Fitting a helical minibinder to a lipocalin-like domain

The surface covered by the binder belonged to a lipocalin-like domain-containing protein from Flavobacteriaceae. It combined largely hydrophobic strands, a neighbouring helix bearing acidic side chains, and a long loop containing glycine and proline. The binder was an 86-residue chain with three helices. All structures and binding effects described here were computed, and none was measured.

Target sequence: MKKYFLSVFSLVLLLAACSTDGDDNNEANDASSLVGTWAMTDVRFDDDPNNTSLNLADEIVDALVMENCFLVNFTFNADGTASADNKVNYLEVNAGPNGLDVPCPTQSDIESTLWSLNGNQLTFINDNQEEETITIQLDGNTLIIAGEDIDANNYTGAEVVFTKQ

Starting binder sequence: QKRRLRFKIRFKRRLRKLRKRMRQRRSPSFLFALVLFFEYAEEVVEEMIEEDKEDDDDGPYTDDEIKETIKELMARLRRHRRKRRQ

Modelled complex:
């Protein structure tokens, strides 16, 4: 009885919230626009030749994307589940005769969560089982996550760009 | 300078320790992959700087000289990729 009402209540509330006239939001990202698989394809930041770690991160992504290798992939499903597929734990960077040597990792780690989108506010369940909300930019086949949501002390002003696969 | 640019096997072990530390944080999230990636890039730079300081045979290089060497390796990779695209 209680579980049945909570399940029906949650589903009905989500549908009703989508139909309210009071939400004057021309940023108009319904949840269906985020559904799909998104690969990290670029790191953007103001050019700073002295920020060696950000420049290295961008070069690693660029080298791997050229090989059709995607380190970080997010999948958002219409049923409210999401997953992250990441190869970062298997990444190796070395010096070689042609400069940096960045082979494509063949292994990944998978992490799953629940998600919802309200305008540009992406909410998901973190590892402490609490809701966490970030502001995303979503435009057609481009999803941008701000560096301040990754680590505000270190990456404010940077952007991580995902491309819909 | 070439020996300084080689990474020792032990920095792979440091990356594993970093991953364990991040997983023990009380607020890891769906964004964990991004945090790990940017911290990996920082660790690569830090390991190159620390290994140069341990190698007295070549004498000490400044942090700026090490960073310039990393930039040169990146530029060399970019040139190599452009040639393969043609």
């Amino acid at each position: 009885m209680k579980k049945y009402f909570l399940s029906v209540f949650s589903l009905v509330l989500l549908l009703a919230a989508c139909s309210t006239d009071g939400d004057d939001n021309n940023e108009a990202n319904d949840a269906s626009s985020l559904v799909g698989t998104w690969a990290m394809t670029d790191v953007r930041f103001d050019d700073d030749p002295n920020n060696t770690s950000l420049n290295l991160a961008d070069e690693i992504v660029d080298a791997l994307v050229m090989e059709n290798c995607f380190l970080v992939n997010f999948t958002f499903n219409a049923d409210g589940t999401a997953s992250a597929d990441n190869k970062v734990n298997y990444l190796e960077v070395n010096a070689g005769p042609n400069g940096l040597d960045v082979p494509c990792p063949t292994q990944s780690d998978i992490e799953s969560t629940l998600w919802s989108l309200n305008g540009n506010q992406l909410t998901f369940i973190n590892d402490n089982q609490e809701e966490e909300t970030i502001t995303i930019q979503l435009d057609g086949n481009t999803l941008i996550i701000a560096g301040e949501d990754i680590d505000a002390n270190n990456y404010t002003g940077a952007e991580v760009v995902f491309t819909k696969q | 300078q070439k020996r300084r640019l080689r990474f020792k096997i032990r920095f792979k072990r440091r990356l594993r320790k970093l991953r364990k530390r991040m997983r023990q944080r009380r607020s890891p999230s769906f964004l964990f992959a991004l945090v790990l990636f940017f911290e990996y890039a920082e660790e690569v730079v830090e390991e190159m700087i620390e290994e140069d300081k341990e190698d007295d045979d070549d004498g000490p290089y400044t942090d700026d000289e090490i960073k310039e060497t990393i930039k040169e390796l990146m530029a060399r990779l970019r040139r190599h990729r452009r040639k393969r695209r043609q």

At the outset, the binder's second helix lay against the hydrophobic surface, and its third ran along the target's helix and long loop. Each mutant was made from, and compared with, the best binder so far, called the incumbent.

The mutant carrying Glu42Arg and Leu73Phe was predicted to come out about level with the incumbent. In the second helix, arginine kept contact with target Ser53 but lost glutamate's hydrogen bond to target Tyr155, which bonded instead to the backbone of binder Phe38. In the third, phenylalanine only grazed target Leu100, giving up leucine's packing and backbone hydrogen bond. The starting design was retained.

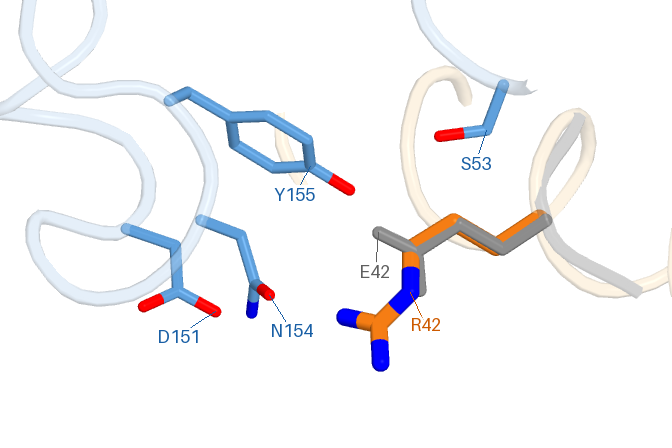
Glu42Arg near target Ser53 and Tyr155, with the old side chain gray, the new one orange and target residues blue. Only one of the repeated predictions is pictured each time, with dashes for its possible hydrogen bonds; only those that persist from model to model count as bonds in the text.

For modelled binding, Arg19Gln, Leu34Met and Glu42Met together were severely detrimental. Arg19, in the first helix, had touched target Asn89, while Leu34 had nestled among target Val72, Phe74, Ile150 and Phe162. Glu42 had supplied a hydrogen bond that methionine could not. The mutant could not be placed reliably, so the responsible change remained unknown.

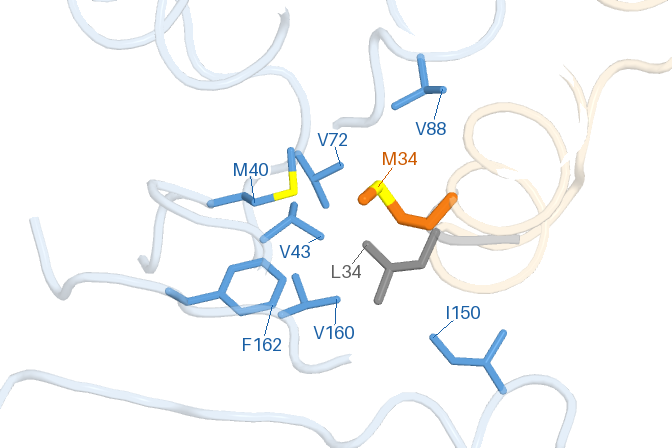
Leu34Met among target Val72, Ile150 and Phe162.

Combining Lys12Arg, Tyr40Glu and Lys71Arg was expected to make the binder bind far worse, and no dependable complex emerged. Lys12 had made no lasting contact, and Lys71 had bonded to the backbone of target Pro49. Tyr40 had covered target Leu91 and Val93 and bonded to the latter's backbone. Putting a charge against those nonpolar residues was a plausible, though unisolated, cause.

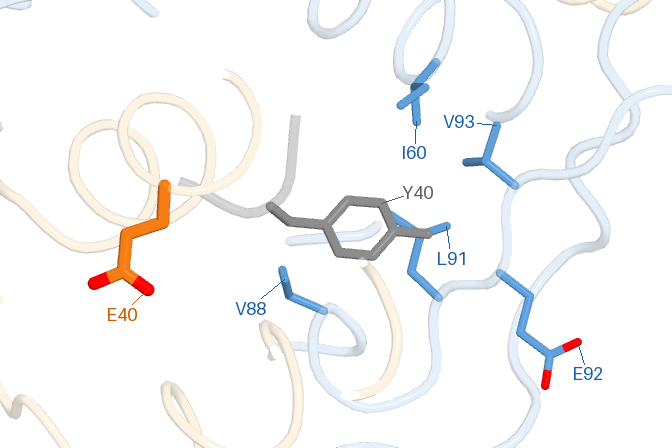
Tyr40Glu near target Leu91 and Val93, with the mutant laid onto the earlier design's pose.

A mutant with Phe7Ile, Lys71Arg and Leu73Phe finished roughly even with the incumbent in the prediction. Position 7 made no lasting contact either way. Arg71 let go of target Pro49, and Phe73 shifted from target Gly99 and Leu100 to Ala95. The result suggested that Lys71Arg alone had not caused the preceding collapse.

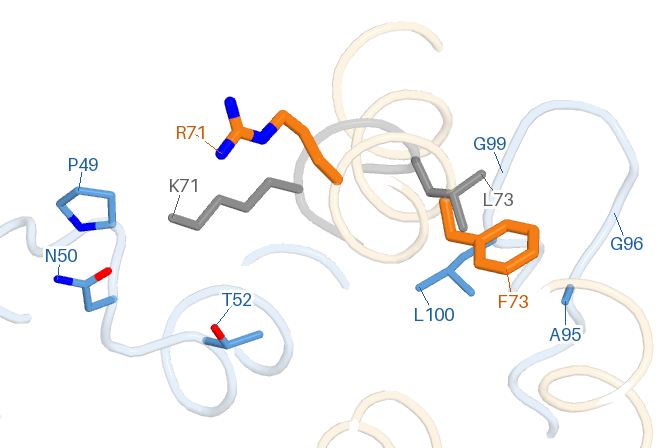
Leu73Phe and Lys71Arg near target Pro49, Ala95, Gly99 and Leu100.

The computed effect of Phe37Trp, Leu77Met and Arg78Tyr was detrimental. Phe37 had filled a pocket lined by target Met40, Ala57, Ile60, Val61, Leu71, Val88 and Leu91, where tryptophan may have been too large. However, Leu77 had also packed against target Leu100, and tyrosine could not reproduce Arg78's salt bridge to target Glu59. No trustworthy arrangement was found to distinguish these explanations.

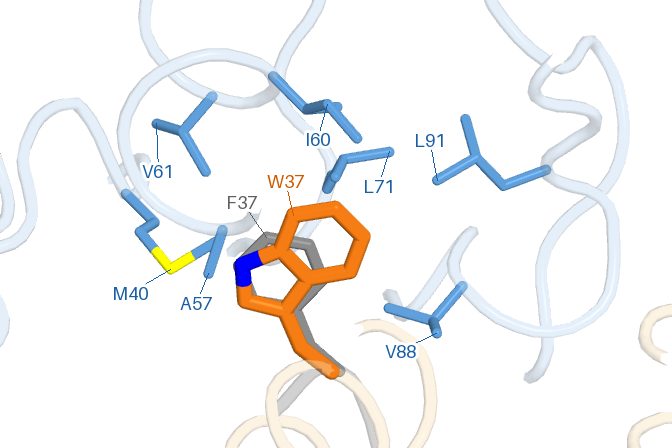
Leu34's neighbour along the helix, position 37, mutated as Phe37Trp among target Met40, Ile60, Val61, Leu71 and Leu91.

Leu34Val alone left predicted binding about the same. The shorter side chain kept target Ile150 and reached Val160, but lost Val72, Phe74 and Phe162. This hydrophobic site apparently tolerated a smaller branched residue, though without benefit, and leucine stayed.

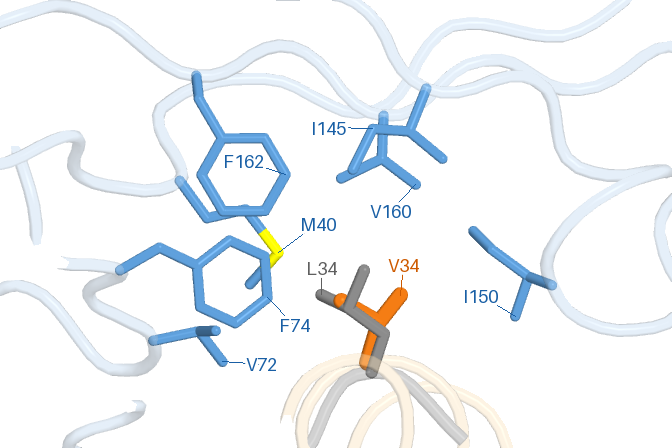
Leu34Val near target Val72, Ile150, Val160 and Phe162.

With Met74Leu, Arg76Tyr and His80Ser, all in the third helix, the mutant was expected to run about level with the incumbent. Leu74 held target Asn55 and Leu56 but lost Glu59 and Leu100. Neither Tyr76 nor Ser80 maintained the earlier contacts with the target loop around Asn98. New contacts elsewhere, including binder Lys71 with target Asn50, may have compensated.

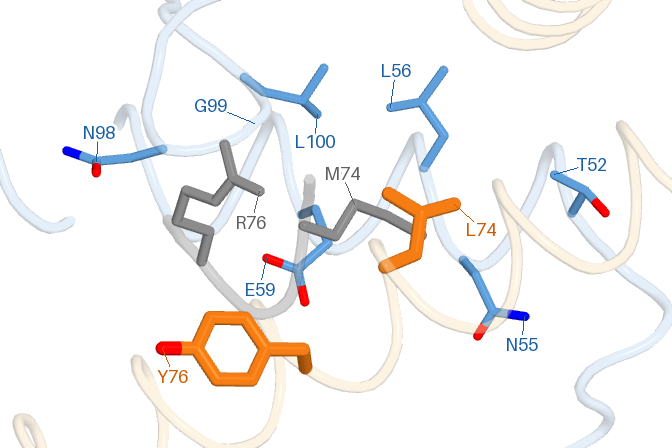
Met74Leu and Arg76Tyr near target Asn55, Leu56, Asn98 and Leu100.

Ala41Trp, Lys67His and Arg81Glu were together strongly detrimental to predicted binding, leaving no credible pose. Ala41 had sat against target Ala57, probably with little room for an indole ring, whereas Lys67 had only brushed the target. Arg81 had paired with target Glu59 beside Asp62, so glutamate would have brought like charges together. Crowding, repulsion or both could have been responsible.

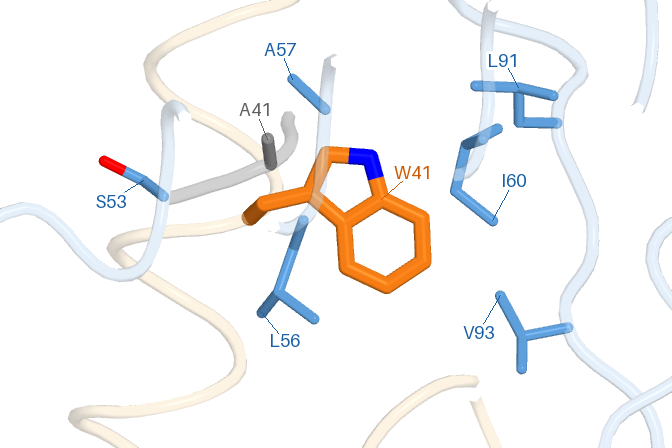
Ala41Trp near target Leu56, Ala57 and Ile60.

Lys8Gln, Arg76Ser and His80Asn made the binder bind better in the model. Gln8 came lightly against target Gly96 and Pro97. Where arginine and histidine had merely rested on the loop, Ser76 hydrogen-bonded to the backbone of target Leu100, and Asn80 to that of Asn98 and Leu100. Short polar side chains suit exposed peptide groups, which may explain the joint gain. This mutant became the incumbent.

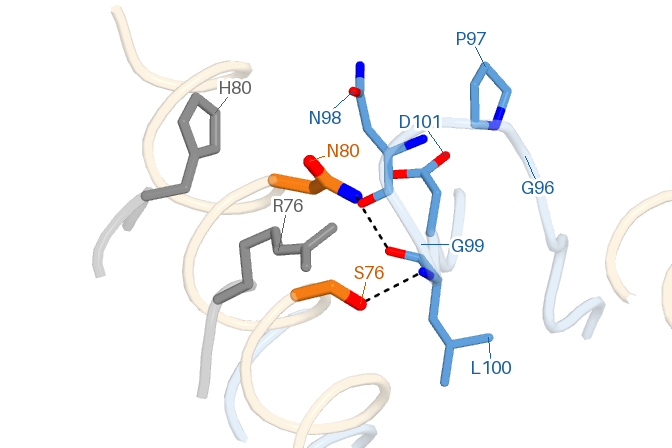
Arg76Ser and His80Asn beside target Asn98, Gly99 and Leu100.

The combination of Phe11Leu, Arg19Trp and Asn80Tyr was predicted to finish about even with the new incumbent. Leu11 preserved contact with target Ala95. Trp19 exchanged the salt bridge that arginine now made with target Glu92 for packing and a hydrogen bond to the backbone of target Leu91. Tyr80 lost asparagine's loop bonds, which therefore seemed dispensable in this setting. None of the mutations was kept.

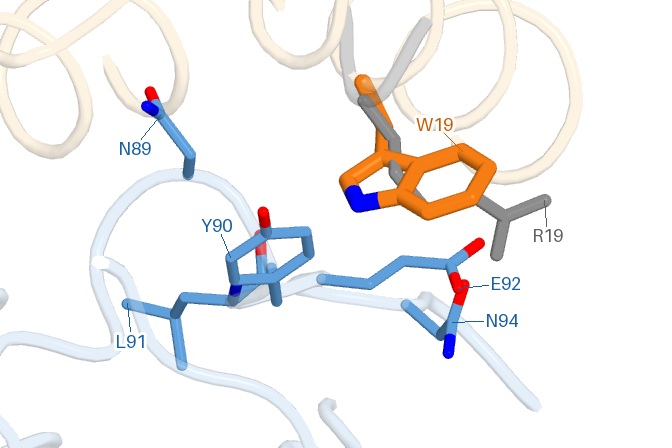
Arg19Trp near target Leu91, Glu92 and Asn94.

For computed binding, Ala33Pro was beneficial. Alanine had touched target Asn86, and proline added Val72, while binder Pro28 gained contacts with target Asn126, Asp127 and Asn128. Proline is readily accommodated in a helix's first turn, as here in the second helix, and may have both filled space and steadied the preceding loop. It was carried forward.

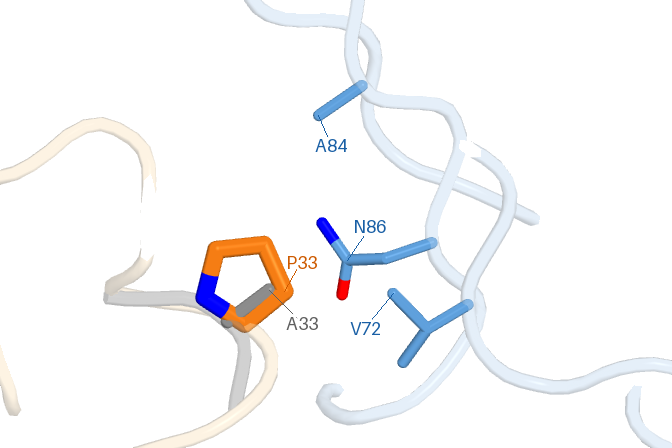
Ala33Pro beside target Val72, Ala84 and Asn86.

Ser27Gly with Met74Val was also expected to make the binder bind better. Loop position 27 only skimmed target Asp127 before and after. Val74 retained target Asn55 and Leu56 and added Glu59, and binder Lys12 reached target Ala95. A compact side chain may have fitted the target helix more closely, but the two mutations were not separated. Both entered the incumbent.

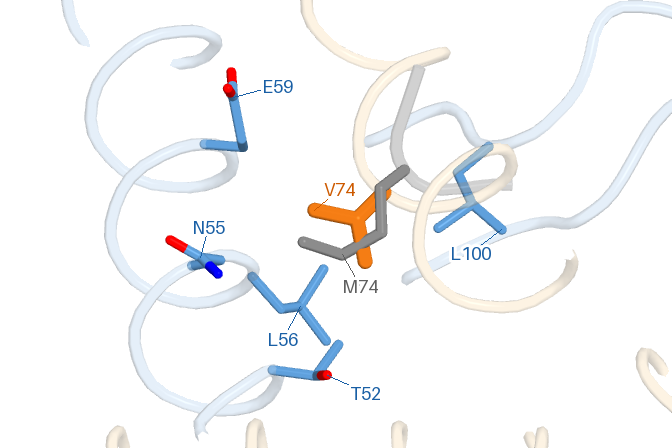
Met74Val against target Asn55, Leu56 and Glu59.

Phe30Leu came out about level with the incumbent when modelled. Just before the second helix, leucine kept target Phe74, Thr113 and Phe124 and added Phe76, but lost the ring's contacts with Ala82, Ser83 and Ala84. Hydrophobic bulk appeared to suffice without aromaticity, although phenylalanine was retained.

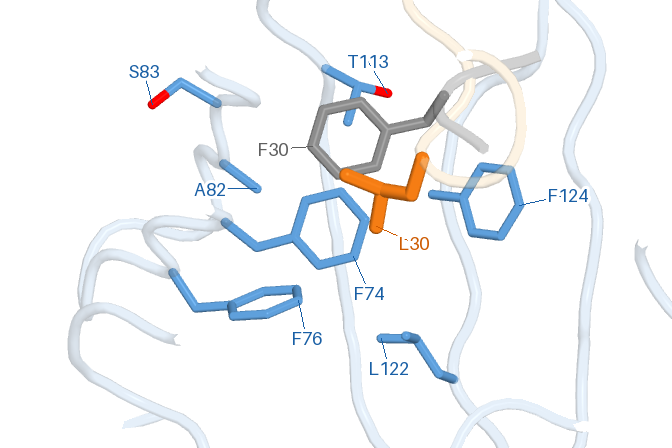
Phe30Leu among target Phe74, Phe76, Thr113 and Phe124.

The predicted effect of Ile70Val, Leu77Val and Arg81Ser was beneficial. Val70 packed against target Thr52, which isoleucine had by then only grazed. Val77 kept target Glu59, Ile60, Leu100 and Val102 while releasing Asp101. Ser81 traded the salt bridge with target Glu59 for hydrogen bonds to Glu67 and the backbone of Ala63. Smaller side chains may collectively have seated the third helix better, and all were carried forward.

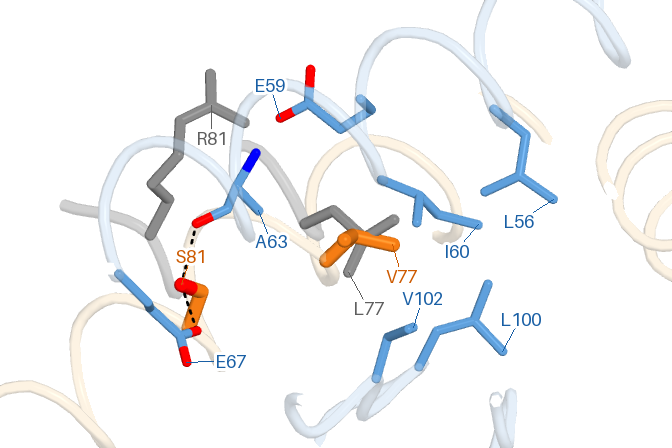
Leu77Val and Arg81Ser near target Glu59, Ile60, Ala63, Glu67 and Leu100.

Pro28Lys made the binder bind much the same in the prediction. Lysine preserved contact with target Asn126 and added Asn128. The hydrogen bond to target Asp127 also survived, as suited a link between two backbones. The incumbent stood.

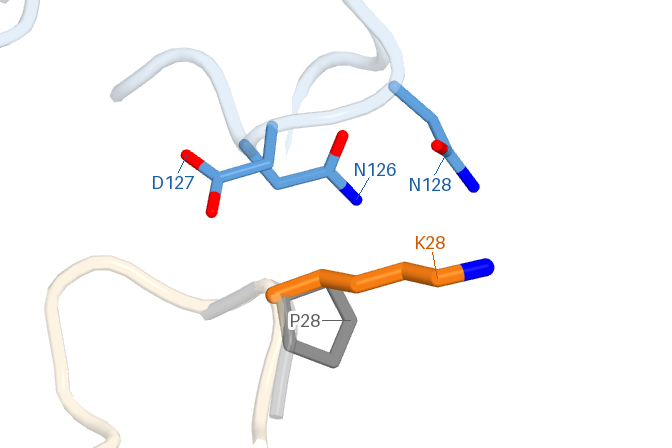
Pro28Lys beside target Asn126, Asp127 and Asn128.

Arg19Asn was likewise expected to finish about level with the incumbent. Asparagine kept the packing against target Glu92 and the hydrogen bond to Asn94, and added a bond to the backbone of Val93. Positive charge seemed unnecessary at this position, but removing it brought no advance.

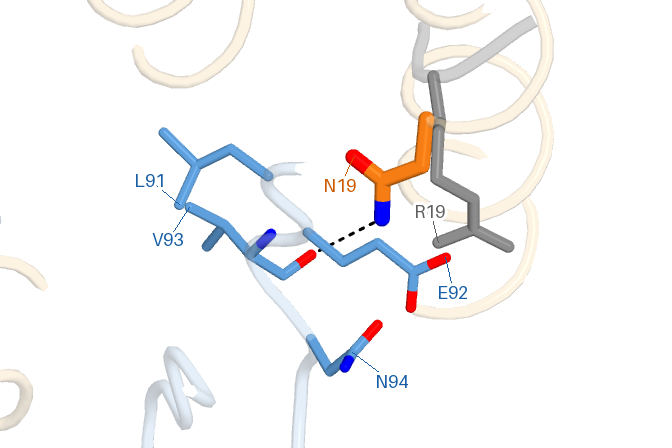
Arg19Asn near target Glu92, Val93 and Asn94.

For modelled binding, Pro28Lys, Tyr40Gly and Ser81Gln together were severely detrimental. Lys28 scarcely reached target Asn126. Gly40 lost tyrosine's hold on target Leu91 and Val93, and Gln81 touched target Ala63 without serine's hydrogen bonds. Since Pro28Lys alone had been neutral, suspicion fell on the other two. Glycine both removed the ring and tends to weaken helices, and the earlier loss of Tyr40 had also accompanied a steep decline.

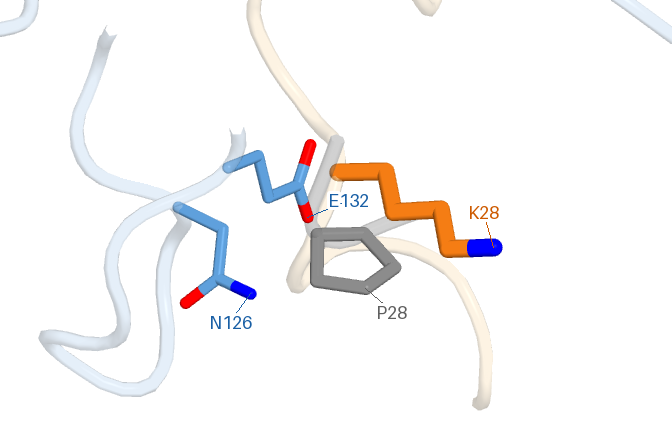
Pro28Lys near target Asn126 and Glu132, with the old binder laid onto the new pose.

Phe30Leu, Pro33His and Phe38Met were predicted to make the binder bind worse. Leu30 held only target Phe74 and Phe124, and His33 kept target Asn86 but exchanged Val72 for Glu111. Met38 retained target Tyr155 while losing the ring's packing against Val43, Leu54, Ala57, Ile150 and Val160. Phe30Leu alone had been tolerated, so the emptier pocket or the loss of proline was the likelier cause.

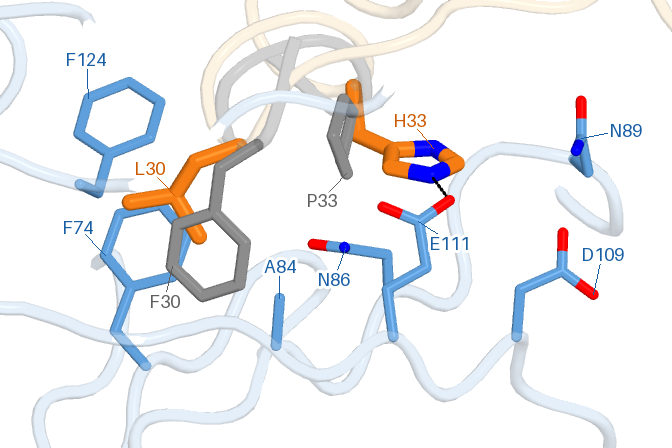
Phe30Leu and Pro33His near target Phe74, Asn86, Glu111 and Phe124.

The best design overall therefore carried Lys8Gln, Ser27Gly, Ala33Pro, Ile70Val, Met74Val, Arg76Ser, Leu77Val, His80Asn and Arg81Ser. It was predicted to bind far better than the starting design, through a confidently modelled interface.

Final binder sequence: QKRRLRFQIRFKRRLRKLRKRMRQRRGPSFLFPLVLFFEYAEEVVEEMIEEDKEDDDDGPYTDDEIKETVKELVASVRRNSRKRRQ

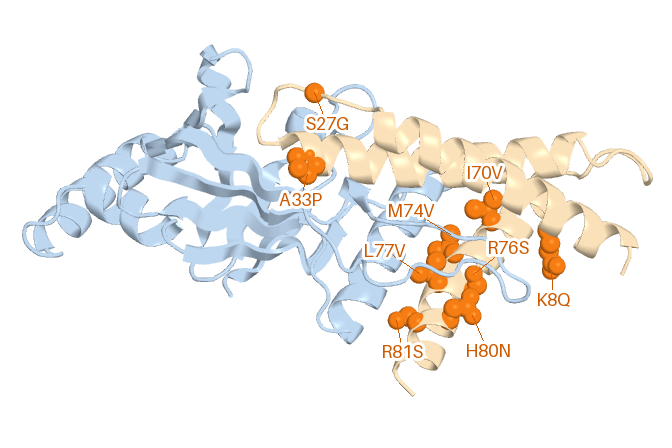
The whole final complex, with the target pale blue, the binder pale orange and side chains that differ from the start as orange spheres.

The predictions favored a hydrophobic anchor in and just before the binder's second helix. Phe37 and Phe38 filled nonpolar pockets, Tyr40 covered target Leu91 and Val93, and a small Ala41 faced target Ala57. Positions 30 and 34 accepted somewhat smaller hydrophobic residues. Proline at 33 was the only improvement traced to a single mutation.

Along the third helix, the predictions favored compact side chains, each introduced as part of a group: valines at 70, 74 and 77 against the target helix, serine at 76 and asparagine at 80 for the loop backbone, and serine at 81 for target Ala63 and Glu67. Binder Arg78 and Arg84 complemented nearby acidic residues, while positions 19 and 28 were more permissive. The changes to avoid, although all were seen only in combinations, were tryptophan at 37 or 41, loss of the ring at 38 or 40, and a negative charge at 81 facing the target's acidic helix.